# Mutating a nanobody against a DUF6434 domain-containing protein

Target sequence: MAFDWHGGTITRDTPIGSDYRSTQNVRRFMCEQCGAGFRFDRPFMAWIRSGAPRTMGEVVDEWKRLNGETGASALP

Starting nanobody, numbered sequentially along the chain: DVQLVESGGGLVQAGGSLRVSCAASGRTSILKNYGWFRQAPGKEREFVAAINWGSGSTYYADSVKGRFTISRDSAKNTVYLQMNSLKPEDTAVYYCAATRHSSLRNPSIEELYQYWGQGTQVTVSS

The predicted pose of the binder on its target:
């Protein structure tokens, strides 16, 4: 059976395939891992769909890296 | 923020060569990959080449392989596109683009690129 991106249980090990969708279920997982302020944007969604990350854990790690760089010593 | 400025465009005869440059300024340390795209009149914008800033790894569209070379100069925060053996089909506005994403498997996807220059015109006459 294909993974249910709308209702399936997502973990850091969940594989990302061609059926991936940036659903509310995925957003909830990202908020749990990264904080309530997590939001998708177009470049981030495109990066996921490009095949660069193999698992949801890699998605979490990239978002945290991007936000670590933007918040290194000066927060808005 | 981040600004990308292309330069070096112009008119050149078929078979000739031209180098375009993309100077990055502002918070450039967040930029991990750069790309060149081009748009001919009446056509969709298309991928030309990309470079990973840190590793220097390069990627090319099939239509330009062997003729175009992307490179970087870290001291100047500048990316270059050396275009050799130019054809009339290479006539386009050439755009520099950059992304904060550290890993690219398909650099041809325009949505990956968060920052874009204004473009520089390259015209190849027959």
């Amino acid at each position: 059976m294909a993974f249910d991106w709308h209702g399936g249980t997502i973990t850091r090990d969940t594989p990302i395939g061609s059926d991936y969708r940036s659903t509310q279920n995925v957003r909830r997982f990202m908020c749990e891992q990264c904080g309530a302020g997590f939001r998708f944007d177009r470049p981030f969604m495109a990066w996921i769909r490009s095949g660069a990350p193999r698992t949801m854990g890699e998605v979490v790690d990239e978002w945290k890296r991007l936000n670590g760089e933007t918040g290194a010593s000066a927060l808005p | 923020d981040v600004q990308l400025v292309e330069s070096g465009g112009g008119l050149v005869q078929a078979g000739g060569s031209l180098r375009v440059s993309c100077a990055a300024s502002g918070r450039t340390s967040i930029l991990k990959n750069y790309g060149w795209f081009r748009q001919a009149p009446g056509k969709e914008r298309e991928f030309v080449a990309a470079i990973n800033w840190g590793s220097g790894s390069t990627y090319y569209a099939d239509s330009v392989k062997g003729r175009f070379t992307i490179s970087r100069d870290s001291a100047k925060n500048t990316v270059y596109l050396q275009m050799n053996s130019l054809k009339p089909e290479d006539t386009a506005v050439y755009y520099c683009a950059a992304t904060r994403h550290s890993s690219l498997r398909n650099p041809s996807i325009e949505e990956l690129y968060q920052y874009w220059g204004q473009g520089t015109q390259v015209t190849v006459s027959s």

Nothing here was measured: every structure and every effect on binding is a model's prediction.

## E111Y

Q: How is E111Y predicted to affect complex formation?

A: It is predicted to be disfavoured. The binder's Glu111, in CDR3, forms a salt bridge with target Arg49, whereas the variant cannot be placed reliably. Neutral tyrosine probably suits this positively charged patch less well.

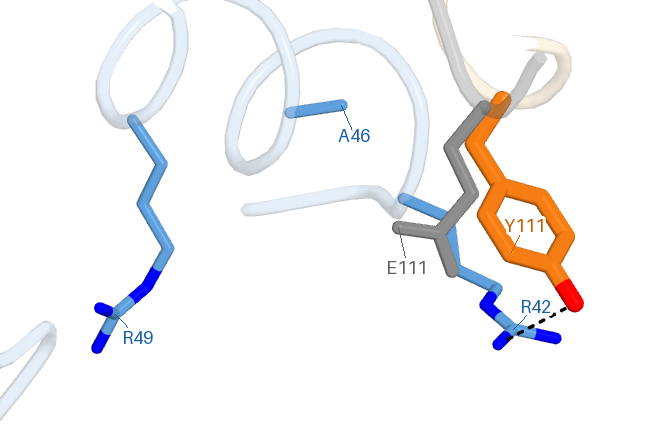
E111Y near target Arg42 and Arg49, with the old side chain gray, the new one orange and target residues blue. Only one of the repeated predictions is pictured each time, with dashes for its possible hydrogen bonds; a bond that most other predictions lack is treated as absent in the text.

## H101W

Q: What binding outcome is expected from H101W relative to the running best?

A: Predicted binding is greatly impaired. CDR3's His101 rests against target Phe44 and Trp47 and hydrogen-bonds to target Glu62. No dependable pose emerges with tryptophan, whose double ring may be too bulky here.

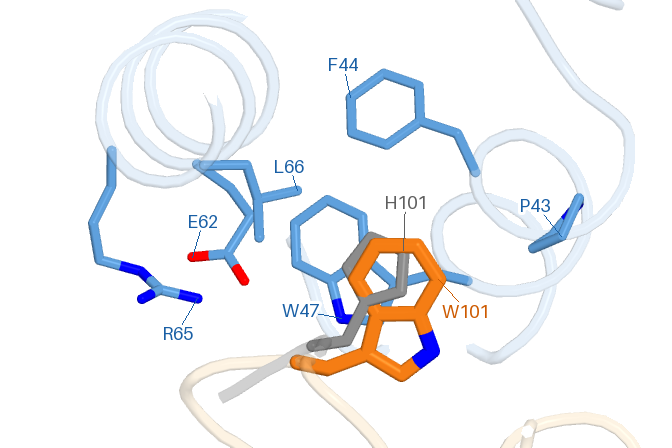
H101W with target Phe44, Trp47 and Glu62.

## R100N+S102K+S103T

Q: Is R100N+S102K+S103T likely to reinforce the interaction?

A: No, it is predicted to undermine it. In the running best, CDR3's Arg100 hydrogen-bonds to target Arg65 and Leu66, Ser102 to target Glu62, and Ser103's backbone to target Trp47. The variant's placement is uncertain, and no single mutation can be blamed.

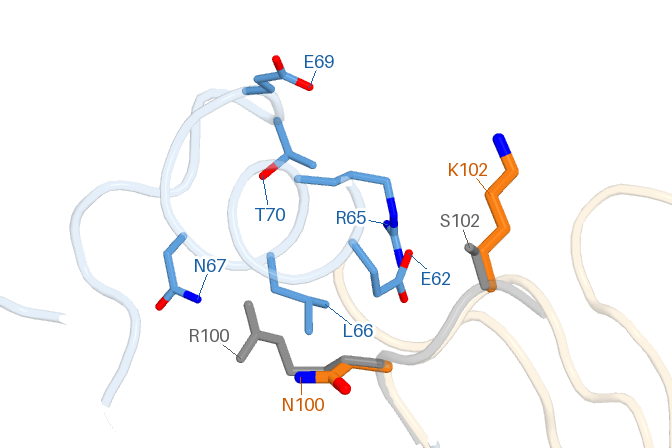
R100N and S102K near target Glu62, Arg65 and Leu66.

## S102N+R105L+L112W

Q: How should S102N+R105L+L112W affect complex formation?

A: It is predicted to be strongly disfavoured, with no reliable pose. Besides changing the binder's Ser102, the variant replaces Arg105, which hydrogen-bonds to target Gly51's backbone, and Leu112, which lies against target Ala46 and Trp47. Lost hydrogen bonds or added bulk could be responsible.

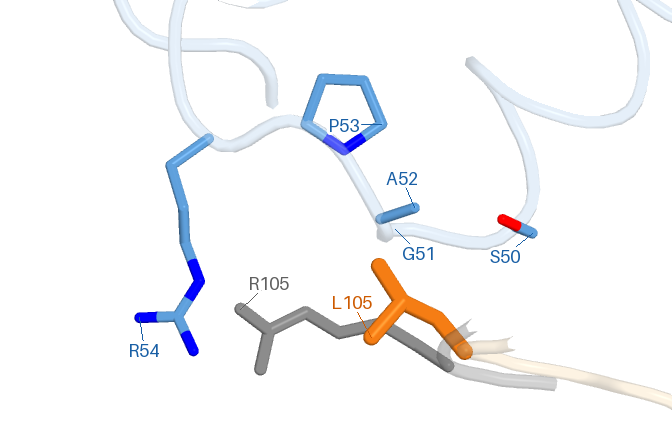
R105L, laid onto the earlier design's pose, near target Gly51, Ala52 and Arg54.

## K32R+N106D+E111D

Q: How is K32R+N106D+E111D expected to compare with the running best?

A: Predicted binding improves, and all three mutations carry forward. In CDR1, Arg32 keeps lysine's salt bridge with target Glu69. In CDR3, position 106 gives up a faint contact with target Ser50, while the shorter Asp111 pairs with target Arg42 instead of Arg49. The binder's His101 gains packing against target Glu62 as Ser102 loses its hydrogen bonds there. The new charge pair may help, but no mutation is tested alone.

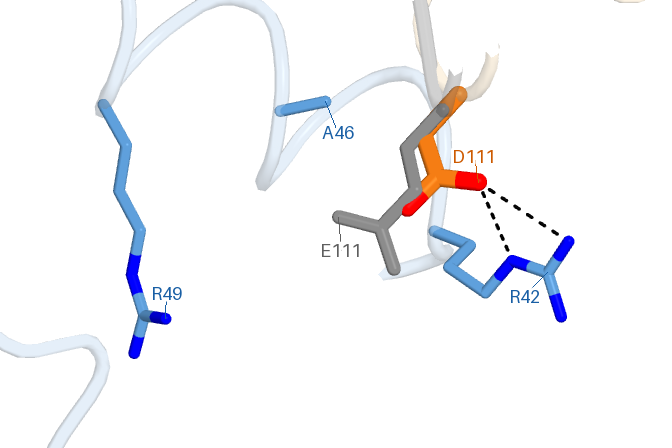
E111D with target Arg42, Ala46 and Arg49.

## G26I

Q: Is the interaction likely to be reinforced by G26I?

A: No, it is predicted to stay about the same, so glycine remains. Neither residue at this CDR1 position makes lasting contact with the target. The binder's Ile109 comes away from target Ser50 at no apparent cost.

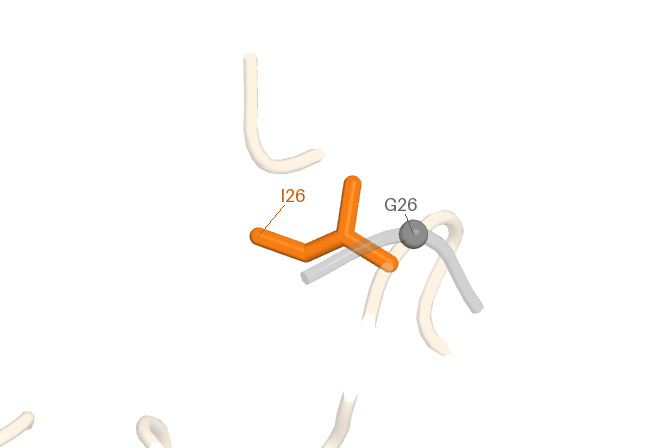
G26I, with no target residue close enough to draw.

## S103Q

Q: What is the predicted effect of S103Q on complex formation?

A: It is predicted to be essentially unaffected, and serine stays. The binder's Gln103 retains the backbone hydrogen bond to target Trp47, and also touches target Ala52 and hydrogen-bonds to its backbone. Extra contacts need not bring a predicted gain.

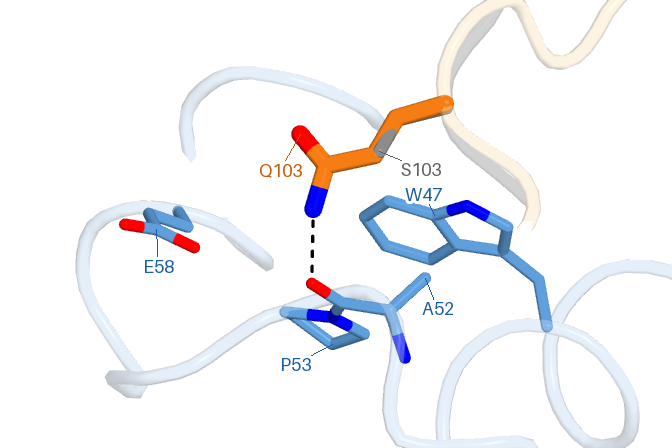
S103Q with target Trp47 and Ala52.

## G26P+S102A+L104Y

Q: What is expected of G26P+S102A+L104Y relative to the running best?

A: Binding is predicted to be impaired. The binder's Pro26 stays clear of the target, and Tyr104, like leucine, only grazes it. Ala102 gains backbone hydrogen bonds to target Trp47 and Glu62, while its neighbour Ser103 loses the one to Trp47. These mixed changes do not explain the decline.

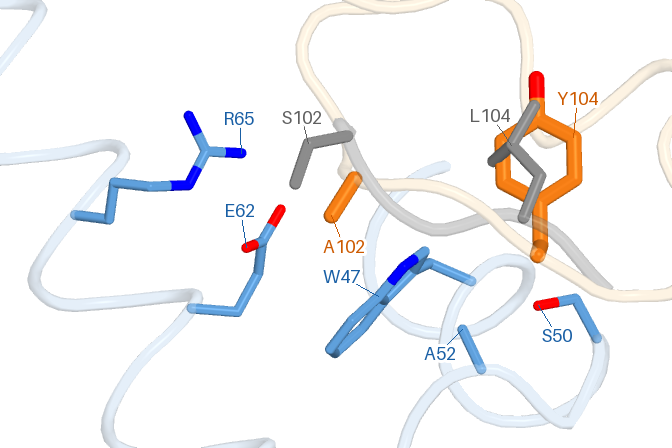
S102A and L104Y near target Trp47, Ser50 and Glu62.

## R32K+H101Y+Q114N

Q: Is R32K+H101Y+Q114N likely to strengthen the interaction?

A: No, it is predicted to weaken it, leaving the pose uncertain. The variant restores CDR1's lysine, enlarges the binder's ring beside target Phe44 and Trp47, and shortens CDR3's Gln114, which lies against target Pro43. Their separate effects are unknown.

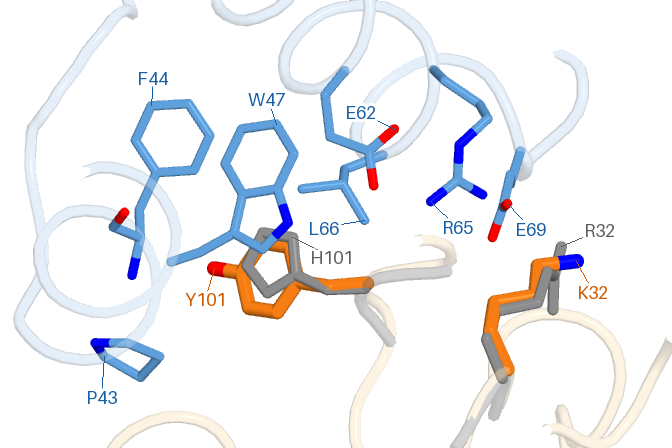
H101Y and R32K near target Phe44, Trp47, Glu62 and Glu69.

## S57R+H101Y+S103D

Q: How is complex formation predicted to respond to S57R+H101Y+S103D?

A: It is predicted to be disfavoured. CDR2's position 57 remains off the interface, and the binder's Asp103 keeps its backbone bond to target Trp47. Tyr101 extends its packing to target Pro43 and Leu66, but hydrogen-bonds to target Phe44's backbone instead of Glu62. Losing that partner may matter, though the companion mutations cannot be excluded.

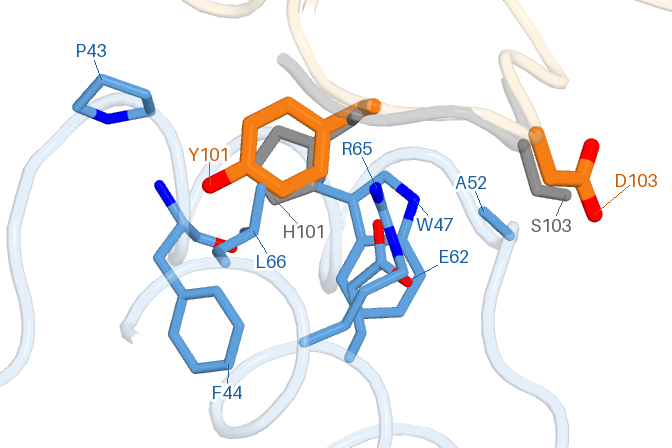
H101Y and S103D with target Phe44, Trp47, Ala52 and Glu62.

## R100I

Q: How is R100I expected to fare against the running best?

A: Predicted binding is impaired. The binder's Ile100 keeps the backbone bond to target Arg65 and still leans on target Leu66, but loses arginine's hydrogen bond to Leu66 and salt bridge with target Glu69. Its neighbour Ser102 regains bonds to target Glu62. Isoleucine may occupy space and constrain the loop without offering polar contacts in return.

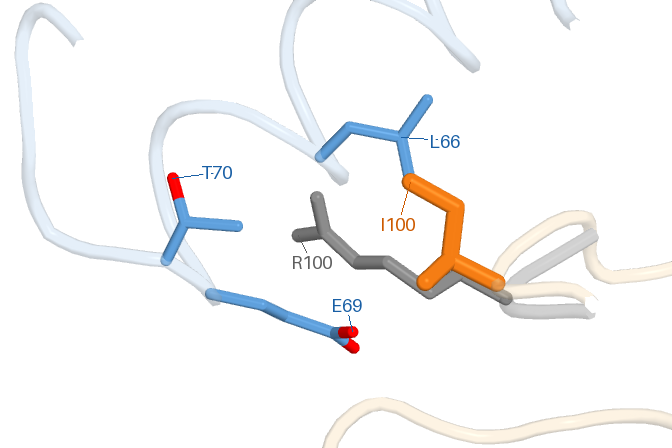
R100I beside target Leu66 and Glu69.

## L112S

Q: Is the interaction likely to be reinforced by L112S?

A: No, it is predicted to be severely undermined, and no trustworthy pose remains. The binder's Leu112 covers target Ala46 and Trp47, a hydrophobic surface that small, polar serine probably cannot bury.

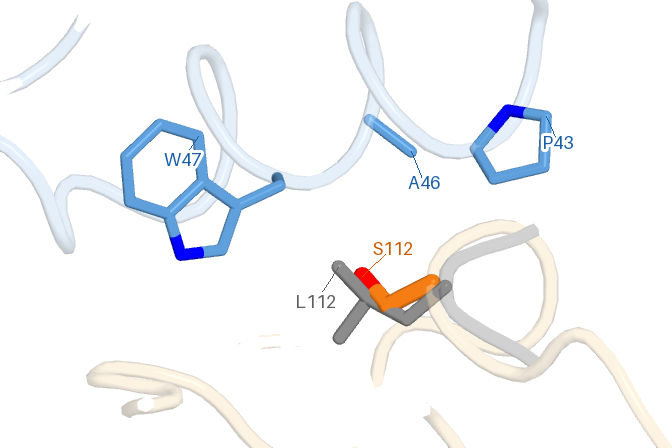
L112S with target Pro43, Ala46 and Trp47.

## R100F+S102N+I109T

Q: What does R100F+S102N+I109T do to predicted complex formation?

A: It is predicted to be strongly disfavoured. The binder loses Arg100's polar side chain, enlarges Ser102 near target Glu62, and makes Ile109, against target Ser50, smaller and more polar. Without a dependable pose, the cause stays unresolved.

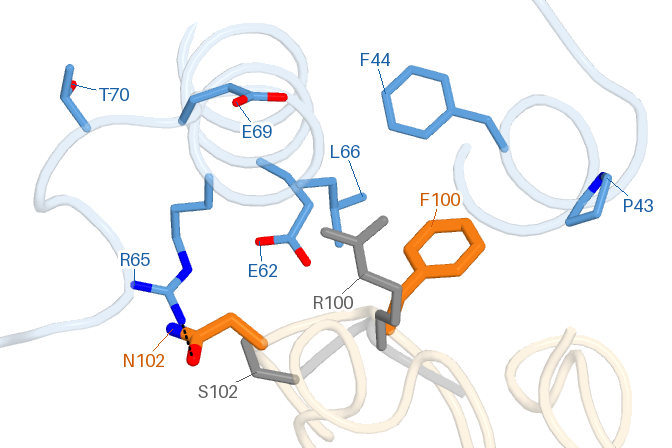
R100F and S102N near target Glu62, Arg65, Leu66 and Glu69.

## R100G

Q: What binding outcome is expected from R100G relative to the running best?

A: Predicted binding improves, and this becomes the running best. The binder's Gly100 keeps only the backbone bond to target Arg65, and the pose shifts. His101 trades packing on target Glu62 for target Pro43 and Leu66. Arg32 settles against target Arg65 and loses its salt bridge with Glu69, while Ser103 loses its bond to target Trp47.

Glycine and isoleucine both forfeit arginine's polar contacts, so that loss alone cannot explain either result. Glycine's small size and flexibility plausibly let the loop sit more favourably.

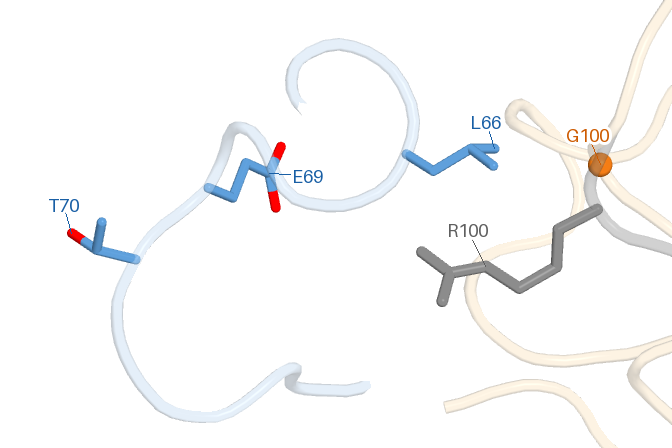
R100G beside target Leu66 and Glu69.

## S103G

Q: Is S103G likely to reinforce the interaction?

A: Yes, it is predicted to, and the mutation is kept. Serine and glycine both merely brush target Ala52, and the binder's Arg32 stops pressing against the like-charged target Arg65. The contacts offer no clear explanation, though extra freedom in CDR3 might help.

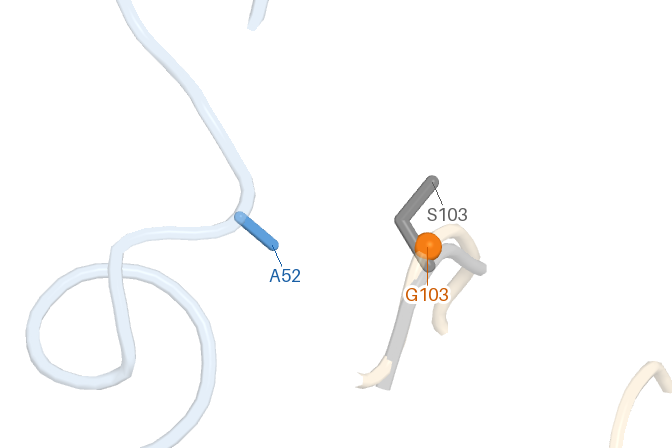
S103G near target Ala52.

## R105E+L112F+Y113F

Q: How is R105E+L112F+Y113F predicted to affect complex formation?

A: It is predicted to be strongly disfavoured, with no reliable placement. Glutamate cannot donate the hydrogen bond that the binder's Arg105 gives target Gly51, and Phe112 may crowd target Ala46 and Trp47. The binder's Tyr113 only skims target Pro43. None of these mutations is isolated.

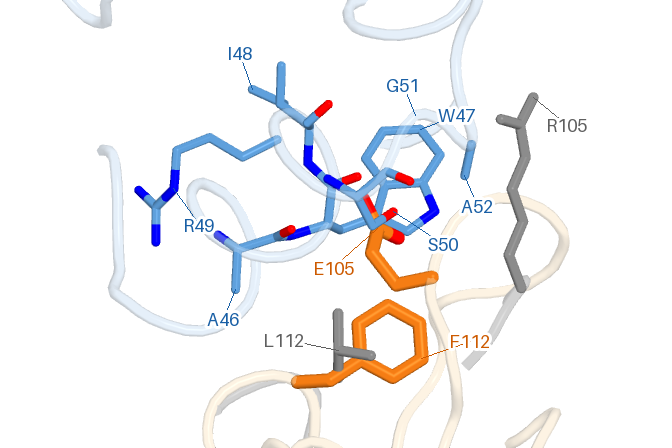
L112F and R105E, laid onto the earlier design's pose, near target Ala46, Trp47 and Gly51.

## R27W+H101F+S102M

Q: How is R27W+H101F+S102M expected to compare with the running best?

A: Predicted binding is greatly impaired. In CDR1, Trp27 loses arginine's hydrogen bond to target Leu66's backbone. In CDR3, Phe101 preserves the ring's packing, and Met102 keeps its backbone bonds and lies against target Glu62 and Arg65. However, neither side chain can hydrogen-bond to Glu62 as histidine and serine do in the running best. Together, these polar losses may explain the drop.

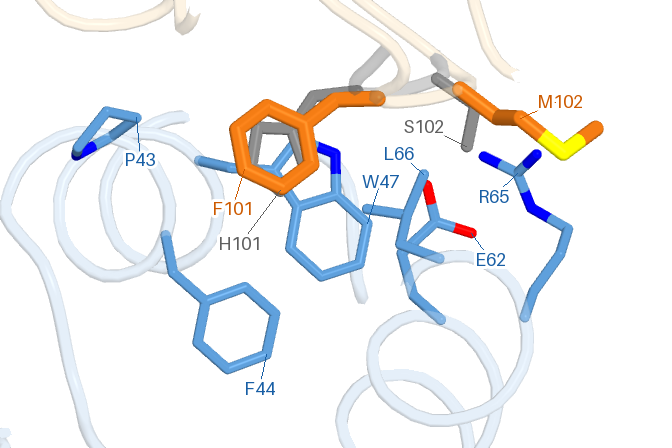
H101F and S102M with target Phe44, Trp47, Glu62 and Arg65.

## What this target wants from a binder

The best design overall carries K32R+R100G+S103G+N106D+E111D. It is predicted to bind far better than the starting nanobody, with moderate confidence in the modelled interface.

Final sequence: DVQLVESGGGLVQAGGSLRVSCAASGRTSILRNYGWFRQAPGKEREFVAAINWGSGSTYYADSVKGRFTISRDSAKNTVYLQMNSLKPEDTAVYYCAATGHSGLRDPSIEDLYQYWGQGTQVTVSS

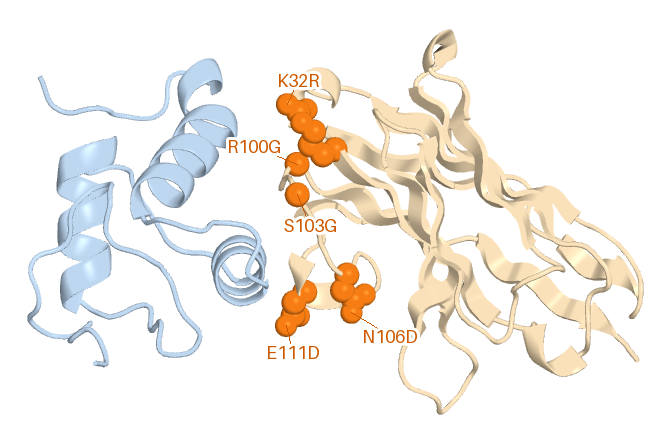
The final complex, with the target pale blue, the binder pale orange and side chains that differ from the start as orange spheres.

The predictions favour an interface carried mainly by CDR3. His101 supplies a compact, polar ring that fits against target Pro43, Phe44, Trp47 and Leu66 while hydrogen-bonding to Glu62. Leu112 supplies a medium-sized hydrophobic side chain over target Ala46 and Trp47. Small, polar Ser102 also bonds to target Glu62, although it is never mutated alone.

Around this core, the predictions favour glycine at binder positions 100 and 103, and an acidic residue at 111 near target Arg42. The binder's Arg27 and Arg105 reach the target backbone at Leu66 and Gly51, while Ile30 and Gln114 rest on target Leu66 and Pro43; their individual worth is untested.

The clearest mutations to avoid are H101W and L112S, followed by E111Y and R100I. Every variant with a larger ring at binder position 101 or 112 is predicted to bind worse, though most carry other mutations too.